Side-chain replacements in a nanobody against a bacterial peptidase A2 domain

The target, a bacterial peptidase A2 domain-containing protein, is shown as a sequence that may be one domain of it: MSHRFDLQERLIIVPVRLFGPAGDTIVRFALDTGASRTLVNTEVMVLLGYDLAMASDRIEVTTGSGIEFCVRLPVECLESVGRALERFPVLCHTLPPSAQIDGLLGLDFFRGCYLGIDLRNGEITVTP

The binder is a nanobody with this starting sequence: EVQLVESGGGLVQAGGSLRLSCVASGIDLEDSLTAWYRQPPGNERDWVATIKGSRSVYADSVKGRFTVSRDNAKNTLYLQMNSLEPEDTATYYCWDYKADIWGQGTLVTVSS

Here is the predicted structure of the unmutated complex.
């Protein structure tokens, strides 16, 4: 199946539907083949009802400004580009406001799929 | 060293108000995701409210009664609690996502 994206955007932006204890929402993710893990903005996770302080799985990450913690937790469901994954692990991270995205859709989401990106026509093809 | 210190707790009658403070040192709250939690006697810690930037999110049980805010000049997080009920009796904690650190807590007791 093919999914269109806006060629005027500087990133490949796709809609992502995220599910949590407090409901679901549709947000903007950048499709990022340079990212090994899918990342969701912390504010979105809180809005969906995830309890970040009580999450048991934390990863230390080293940045230019020092050591930071990053919560990893499975979302109830993540849907995008015709694909739905249940109990899918995501990293919770603060994103810069200038990015104007709510997350990164990484290679982990596409594992085992053919992923075609047509930059001429603004189309994404995902085949299991 | 990163520290969070809560204050402002005490005994209040039902229907009353309190303002809690959380003073941070070692981190800048302006760019941080921070939250208030509470632990009722004999119970688990429950989420109350979260703030980042100009956005605030509240638990259903406190919406319309509690307001979280931040004073960047004082590096202080506030929780304004109005229309207090006995069920609001708890030790209130602030928490910072980036440092994964808790304050010591401040006790709020609401009597009828």
């Amino acid at each position: 199946m093919s999914h269109r994206f806006d060629l005027q955007e500087r990133l490949i932006i796709v809609p992502v539907r995220l599910f949590g204890p407090a409901g679901d929402t549709i947000v903007r993710f950048a499709l990022d083949t340079g990212a090994s893990r899918t990342l969701v903005n912390t504010e979105v996770m809180v809005l969906l009802g995830y309890d970040l302080a009580m999450a048991s799985d934390r990863i230390e990450v080293t940045t230019g400004s020092g050591i930071e913690f990053c919560v990893r937790l499975p979302v109830e469901c993540l849907e995008s580009v015709g694909r739905a994954l249940e109990r899918f692990p995501v990293l919770c991270h603060t994103l810069p406001p200038s990015a104007q995205i709510d997350g990164l859709l990484g290679l982990d989401f596409f594992r085992g799929c053919y992923l075609g990106i047509d930059l001429r026509n603004g189309e994404i093809t995902v085949t299991p | 060293e990163v520290q969070l210190v809560e204050s402002g707790g005490g005994l209040v009658q039902a229907g009353g108000s309190l303002r809690l403070s959380c003073v941070a040192s070692g981190i800048d709250l302006e760019d941080s995701l921070t939250a208030w939690y509470r632990q009722p006697p004999g119970n688990e810690r429950d989420w109350v409210a979260t703030i980042k930037g100009s956005r605030s999110v509240y638990a259903d049980s406190v919406k319309g009664r509690f307001t979280v805010s931040r004073d960047n000049a004082k590096n202080t997080l506030y929780l304004q609690m109005n229309s207090l009920e006995p069920e609001d009796t708890a030790t209130y904690y602030c928490w910072d996502y980036k440092a994964d650190i808790w304050g010591q807590g401040t006790l709020v007791t609401v009597s009828s």

Residues are numbered sequentially along each chain, without an antibody numbering scheme. The target site combines helical residues (Thr42, Glu43, Val46, Leu47, Leu52 to Met54), strand residues (Arg58, Ile67 to Val71, Cys92) and neighbouring loops. The binder meets it with all three CDR loops and several framework side chains. All structures and binding changes here are computed predictions that no measurement has confirmed. Each candidate is compared with the parent sequence, the best design up to that point, and every replacement is made in the binder.

1. L33G removes the CDR1 leucine side chain that packs against target Thr42. In this variant, predicted recognition of the target is far poorer, and the parent sequence stays. No reliable bound structure emerges. Glycine presumably leaves a gap beside the target helix and may also loosen the loop.

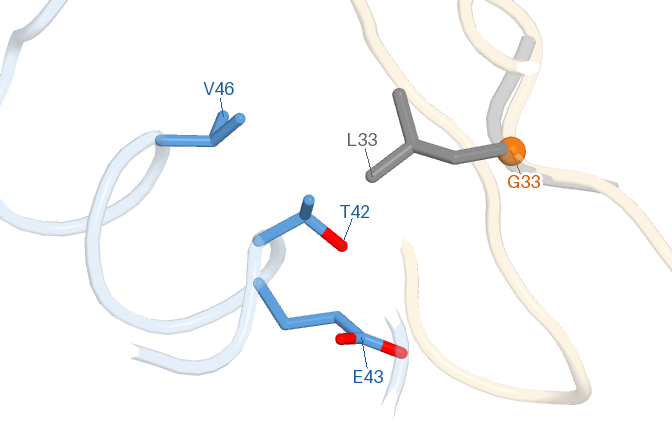
L33G, laid onto the parent's pose, near target Thr42, Glu43 and Val46, with the old side chain gray, the new one orange and target residues blue. Throughout, dashed lines are the polar contacts of just the one model drawn; a bond that most other predictions lack is treated as absent in the text.

2. A99K replaces a CDR3 alanine that only grazes target Phe69. Should it be adopted, the target is expected to be held much more tightly, so this candidate becomes the parent sequence. Lys99 hydrogen-bonds to the backbone of target Ser65 and Ile67 and lies against Glu68. Its length probably carries the amino group to carbonyl oxygens that alanine cannot reach, and its positive charge suits the nearby glutamate.

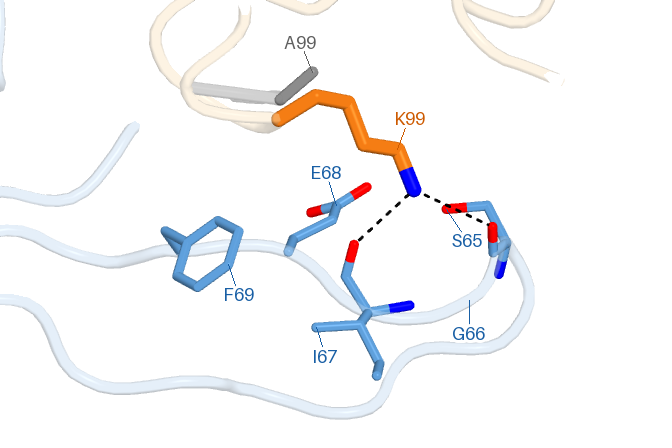
A99K beside target Ser65 to Phe69.

3. K98Q alters a CDR3 lysine that packs on target Glu68 and shares a backbone hydrogen bond with Phe69. With K98Q, the binder is predicted to rank below the parent sequence, which is kept. Gln98 preserves both contacts and even adds a hydrogen bond to Glu68. A neutral amide apparently does not make up for losing a positive charge beside that acidic side chain.

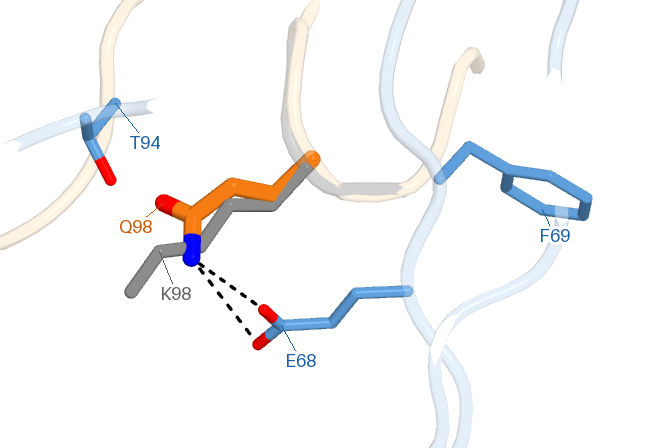
K98Q with target Glu68, Phe69 and Thr94.

4. Y97D replaces a CDR3 tyrosine that packs against target Thr42, Leu52, Val71 and Cys92 and hydrogen-bonds to the backbone of the last two. On this prediction, the replacement would make binding far weaker, and it is dropped. The complex cannot be modelled with confidence. Aspartate probably leaves this largely nonpolar pocket unfilled while bringing a charge into it.

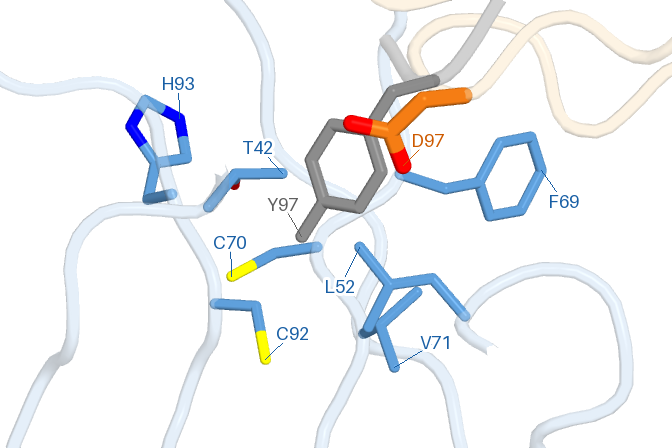
Y97D among target Thr42, Leu52, Val71, Cys92 and their neighbours.

5. Y97T puts a small, neutral side chain in place of the same pocket-filling tyrosine. This candidate is predicted to bind far more loosely than the parent sequence and is set aside. Again there is no dependable pose, so charge alone is unlikely to explain the aspartate result. Threonine has a hydroxyl but lacks the reach and broad surface of the ring.

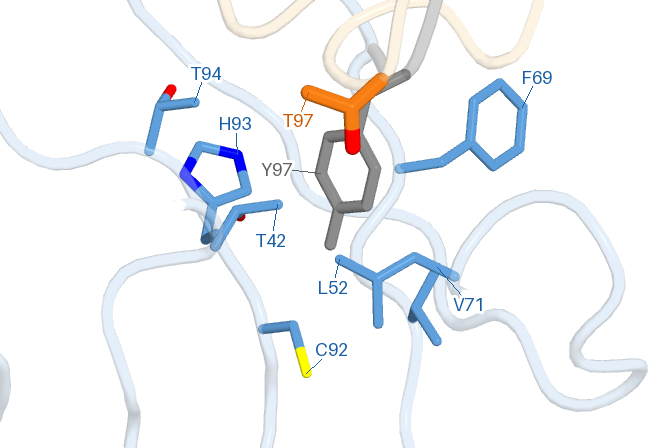
Y97T among target Thr42, Leu52, Val71, Cys92 and their neighbours.

6. L33Y and Y97I change the leucine on target Thr42 and the tyrosine between Thr42, Leu52, Val71 and Cys92. In this variant, computed recognition is far poorer, and neither replacement is retained. The binding geometry is uncertain. Isoleucine cannot make the tyrosine's side-chain hydrogen bonds, and a ring at 33 may crowd the helix, but the two effects cannot be separated.

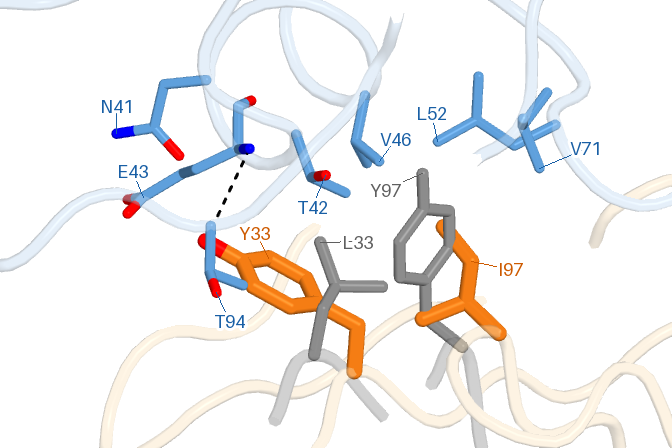
L33Y and Y97I with target Thr42, Glu43, Val46, Leu52 and Val71.

7. T50R replaces a CDR2 threonine resting on target Val46. Were it adopted, the modelled hold on the target would be much weaker, so the parent sequence stands. No convincing complex is obtained. A long, charged arginine probably fits badly where a compact side chain meets a nonpolar one, even with target Glu43 nearby.

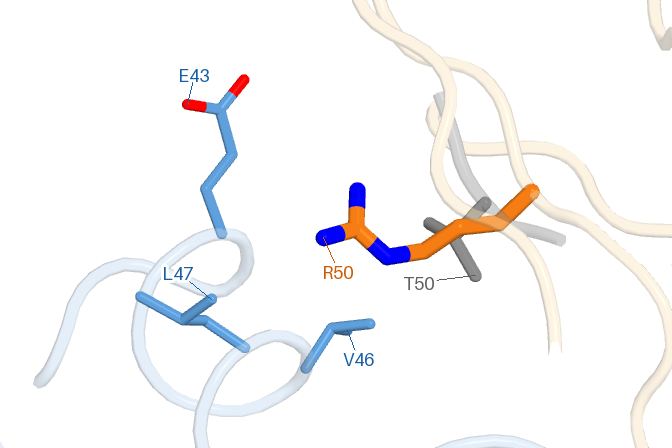
T50R facing target Glu43, Val46 and Leu47.

8. S54D changes a CDR2 serine with no steady target contact, while D100N changes a CDR3 aspartate that packs on target Arg58 and Phe69 and forms a salt bridge with Arg58. The binder is predicted to rank alongside the parent sequence, which remains in place. Asp54 also stays clear of the target, and Asn100 keeps the packing without the salt bridge. That charge pair seems dispensable, unless the two replacements offset each other.

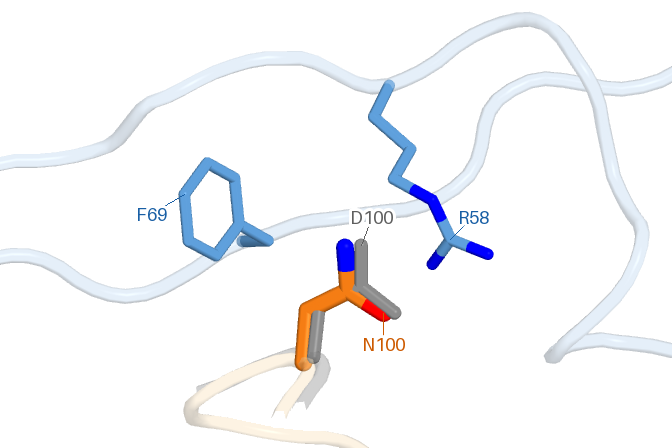
D100N with target Arg58 and Phe69.

9. G53N adds a side chain at a CDR2 glycine that makes no lasting contact with the target. By this prediction, binding would be about the same, and the parent sequence is unchanged. Asn53 merely brushes target Glu43 and Pro97. There appears to be room for it, but little for it to grip in this setting.

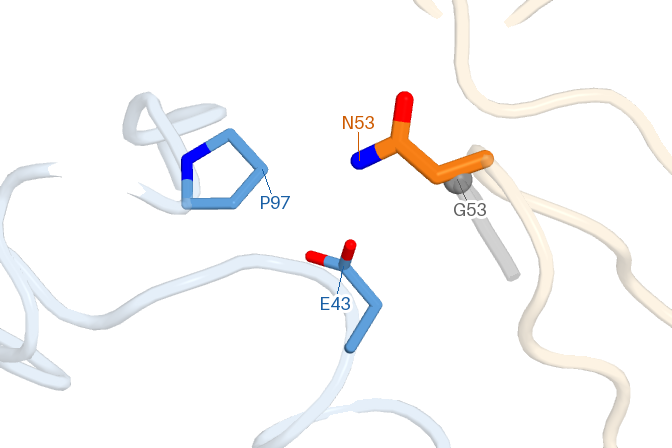
G53N near target Glu43 and Pro97.

10. K52L replaces a CDR2 lysine that packs on target Glu43 and Thr94. K99R accompanies it, replacing the lysine that bonds to the target's Ser65 and Ile67 backbone and lies on Glu68. The pair is predicted to bind more loosely than the parent sequence and is not kept. Leu52 of the binder retains only the Glu43 contact, and Arg99 only the bond to Ser65. Binder Leu33 also leaves target Thr42, and binder Arg45 leaves target Met54. Arginine's bulkier tip may fit the loop less well, although either replacement could be responsible.

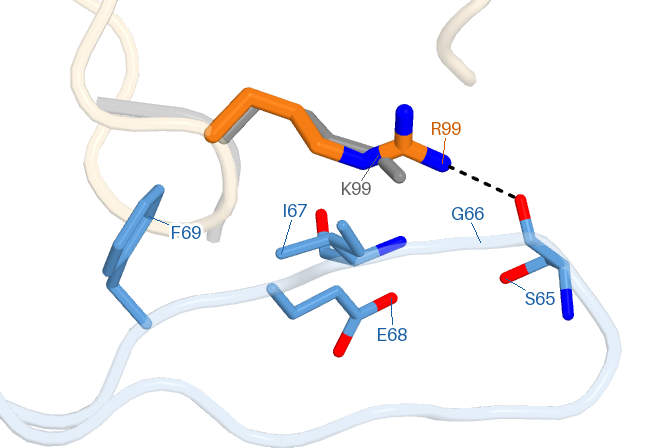
K99R beside target Ser65 to Phe69.

11. L33T and K98N shorten the leucine on target Thr42 and the lysine that meets Glu68 and Phe69. In this variant, predicted recognition is far poorer, and the parent sequence is retained. Thr33 hydrogen-bonds to Thr42, while Asn98 keeps the lysine's contacts. Binder Arg55 gains a salt bridge to target Glu43, and binder Arg45 loses target Met54. The contacts alone do not explain so large a fall, though lost nonpolar bulk at 33 and lost charge at 98 would agree with candidates 1 and 3.

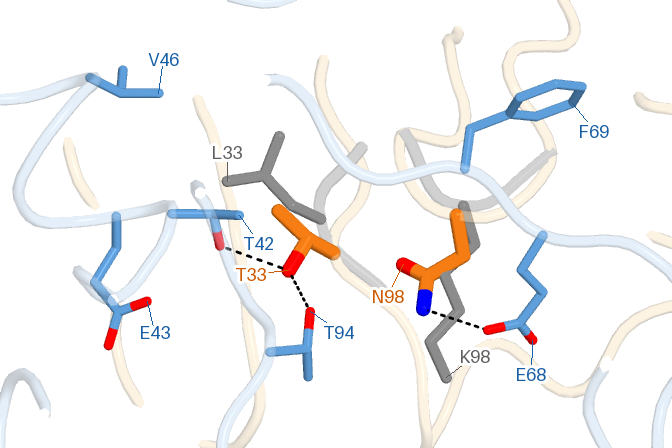
L33T and K98N with target Thr42, Glu43, Val46, Glu68 and Phe69.

12. W95H replaces a CDR3 tryptophan lying on target Leu52 and Ala53, and K98E reverses the charge of the lysine against Glu68. With both adopted, the target is expected to be held far more weakly, so both are discarded. The candidate has no trustworthy pose. Histidine offers less nonpolar surface, and glutamate may repel Glu68, but their shares of the loss are unknown.

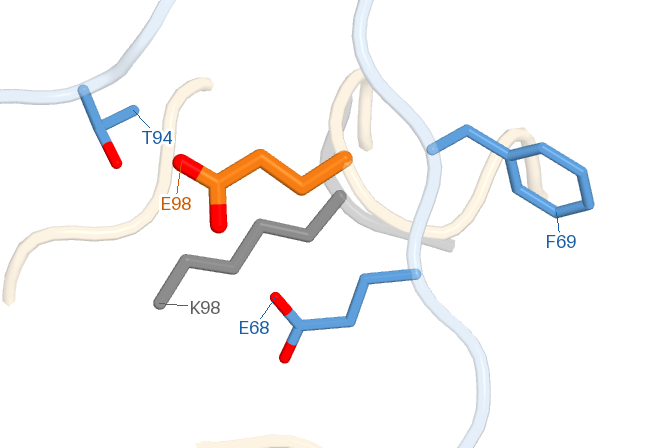
K98E, laid onto the parent's pose, with target Glu68, Phe69 and Thr94.

13. L33F enlarges the leucine on target Thr42, while R55G removes a CDR2 arginine that lightly touches Glu43. The binder is computed to rank below the parent sequence, which carries on unchanged. Phe33 spreads across target Thr42, Glu43, Val46, Leu52 and Thr94, and binder Lys98 also reaches Thr94. However, binder Thr50 loses Val46, and Gly55 makes no steady contact. The ring may displace its neighbour, or the arginine's charge may be missed. Broader contact does not guarantee a better design.

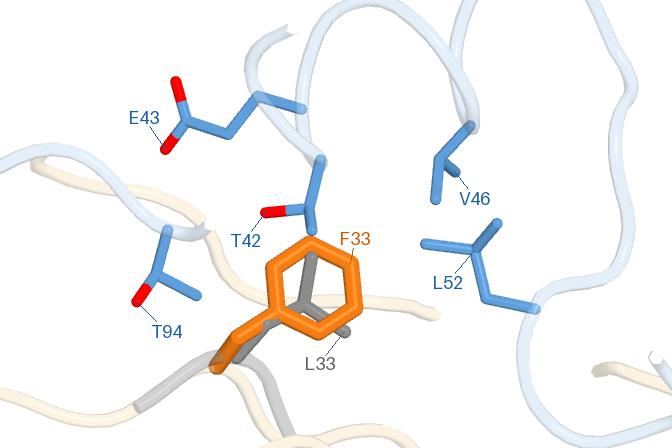
L33F against target Thr42, Glu43, Val46, Leu52 and Thr94.

14. K52V replaces the lysine on target Glu43 and Thr94, and G53N again changes the adjacent glycine, which has no steady contact. On this prediction, the pair would make binding stronger, and the candidate becomes the parent sequence. Val52 packs on Glu43, while Asn53 now hydrogen-bonds to the backbone of target Leu95 and packs on Pro97. Binder Arg55 forms a salt bridge with Glu43. Since G53N alone made little difference, the shorter valine may let both neighbours engage the target, although K52V is not tested by itself.

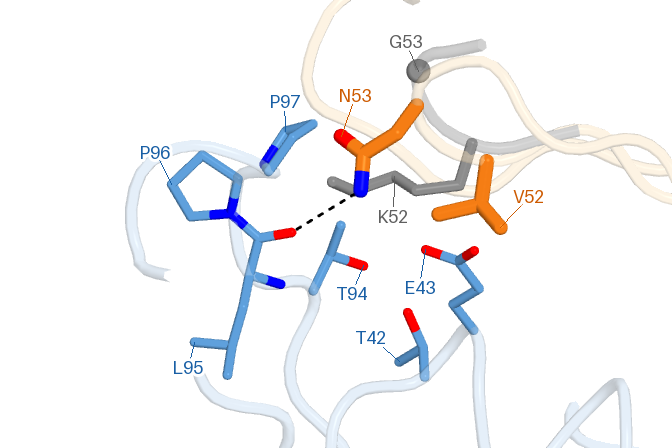
K52V and G53N with target Glu43, Thr94, Leu95 and Pro97.

15. Y97T replaces the tyrosine in the target pocket around Val71 and Cys92. K99F replaces the lysine that, in the present parent, bonds to the backbone of target Ile67 and packs on Glu68. This candidate is predicted to bind more loosely and is passed over. Thr97 only skims target Phe69, Val71 and Thr94, and Phe99 only skims Ile67 and Phe69. Binder Val57 also loses target Leu47. Both positions give up backbone bonding and close packing, which probably accounts for the decline.

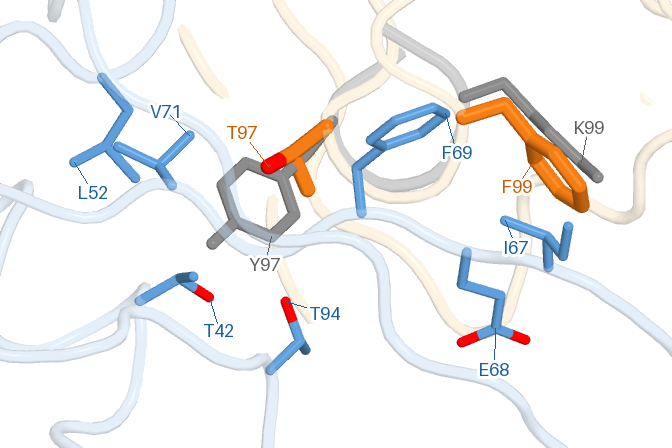
Y97T and K99F with target Thr42, Leu52, Ile67, Glu68, Phe69 and Val71.

16. Y97F removes only the hydroxyl from the tyrosine that fills the pocket and bonds to the backbone of target Val71 and Cys92. In this variant, modelled recognition is poorer, and tyrosine is kept. The ring still packs on target Thr42, Leu52 and Val71 and touches Cys70, but its hydrogen bonds and its Cys92 contact are gone. Binder Asn53 also loses its bond to target Leu95. The hydroxyl thus appears to contribute something that the ring cannot supply.

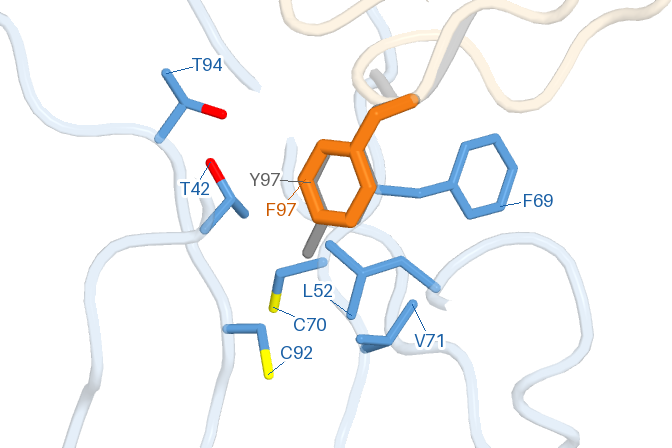
Y97F among target Thr42, Leu52, Cys70, Val71 and Cys92.

17. K99M replaces the lysine at target Ile67 and Glu68, and D100G removes the aspartate side chain that pairs with Arg58 and packs on Phe69. Should they be adopted, the target is predicted to be held more weakly, so the parent sequence stays. Met99 makes only glancing contact with Ile67 and Phe69, as does Gly100 with Arg58. Methionine has roughly lysine's length without its amino group, and glycine loses the packing that asparagine preserved. Either loss could explain the result.

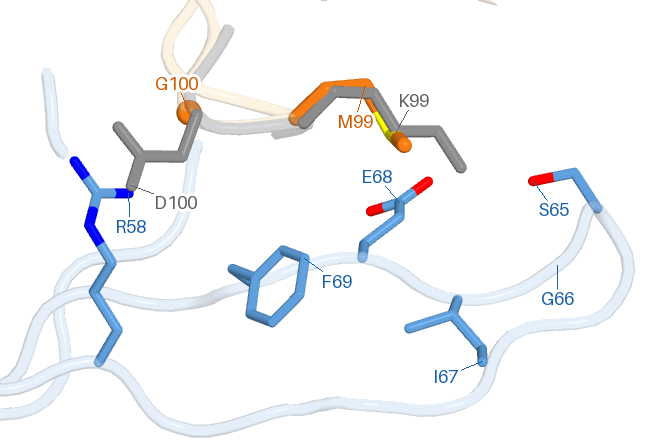
K99M and D100G with target Arg58 and Ser65 to Phe69.

The best design overall is candidate 14, which carries K52V, G53N and A99K. It has a confidently modelled interface and is predicted to bind far better than the starting nanobody.

Its sequence is: EVQLVESGGGLVQAGGSLRLSCVASGIDLEDSLTAWYRQPPGNERDWVATIVNSRSVYADSVKGRFTVSRDNAKNTLYLQMNSLEPEDTATYYCWDYKKDIWGQGTLVTVSS

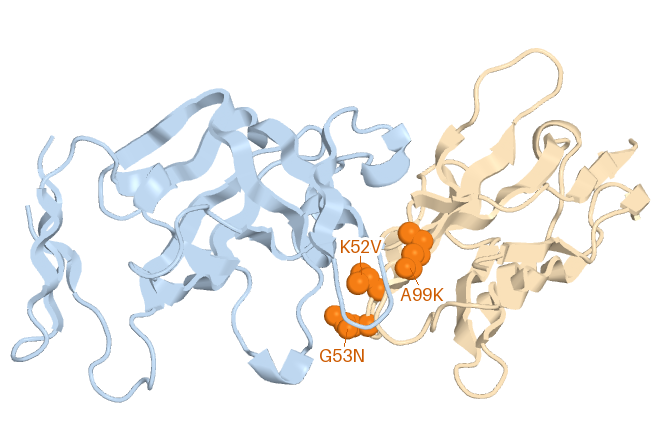
The final complex, with the target pale blue, the binder pale orange and the side chains that differ from the start shown as orange spheres.

The predictions favor a binder anchored by CDR3. Tyrosine is preferred at 97, where its ring fills the pocket formed by target Thr42, Leu52, Val71 and Cys92 and its hydroxyl can reach the backbone. Lysines are favored at 98 and 99, beside target Glu68, with Lys99 also bonding to the backbone of Ile67. At 100, packing on target Arg58 and Phe69 seems to matter more than charge.

Along the target helix, the predictions favor a medium-sized nonpolar leucine at 33 and a compact threonine at 50. Val52 and Asn53 are favored as a pair, with Arg55 free to meet target Glu43. Binder Trp95, Tyr37, Arg45 and Trp102 cover target Asp51 to Met54, and binder Val57 covers target Val46 and Leu47, but none of these is tested alone. The changes to avoid are shrinking Tyr97 or removing its hydroxyl, stripping the side chain from 33, placing arginine at 50, and giving up the positive charges beside target Glu68.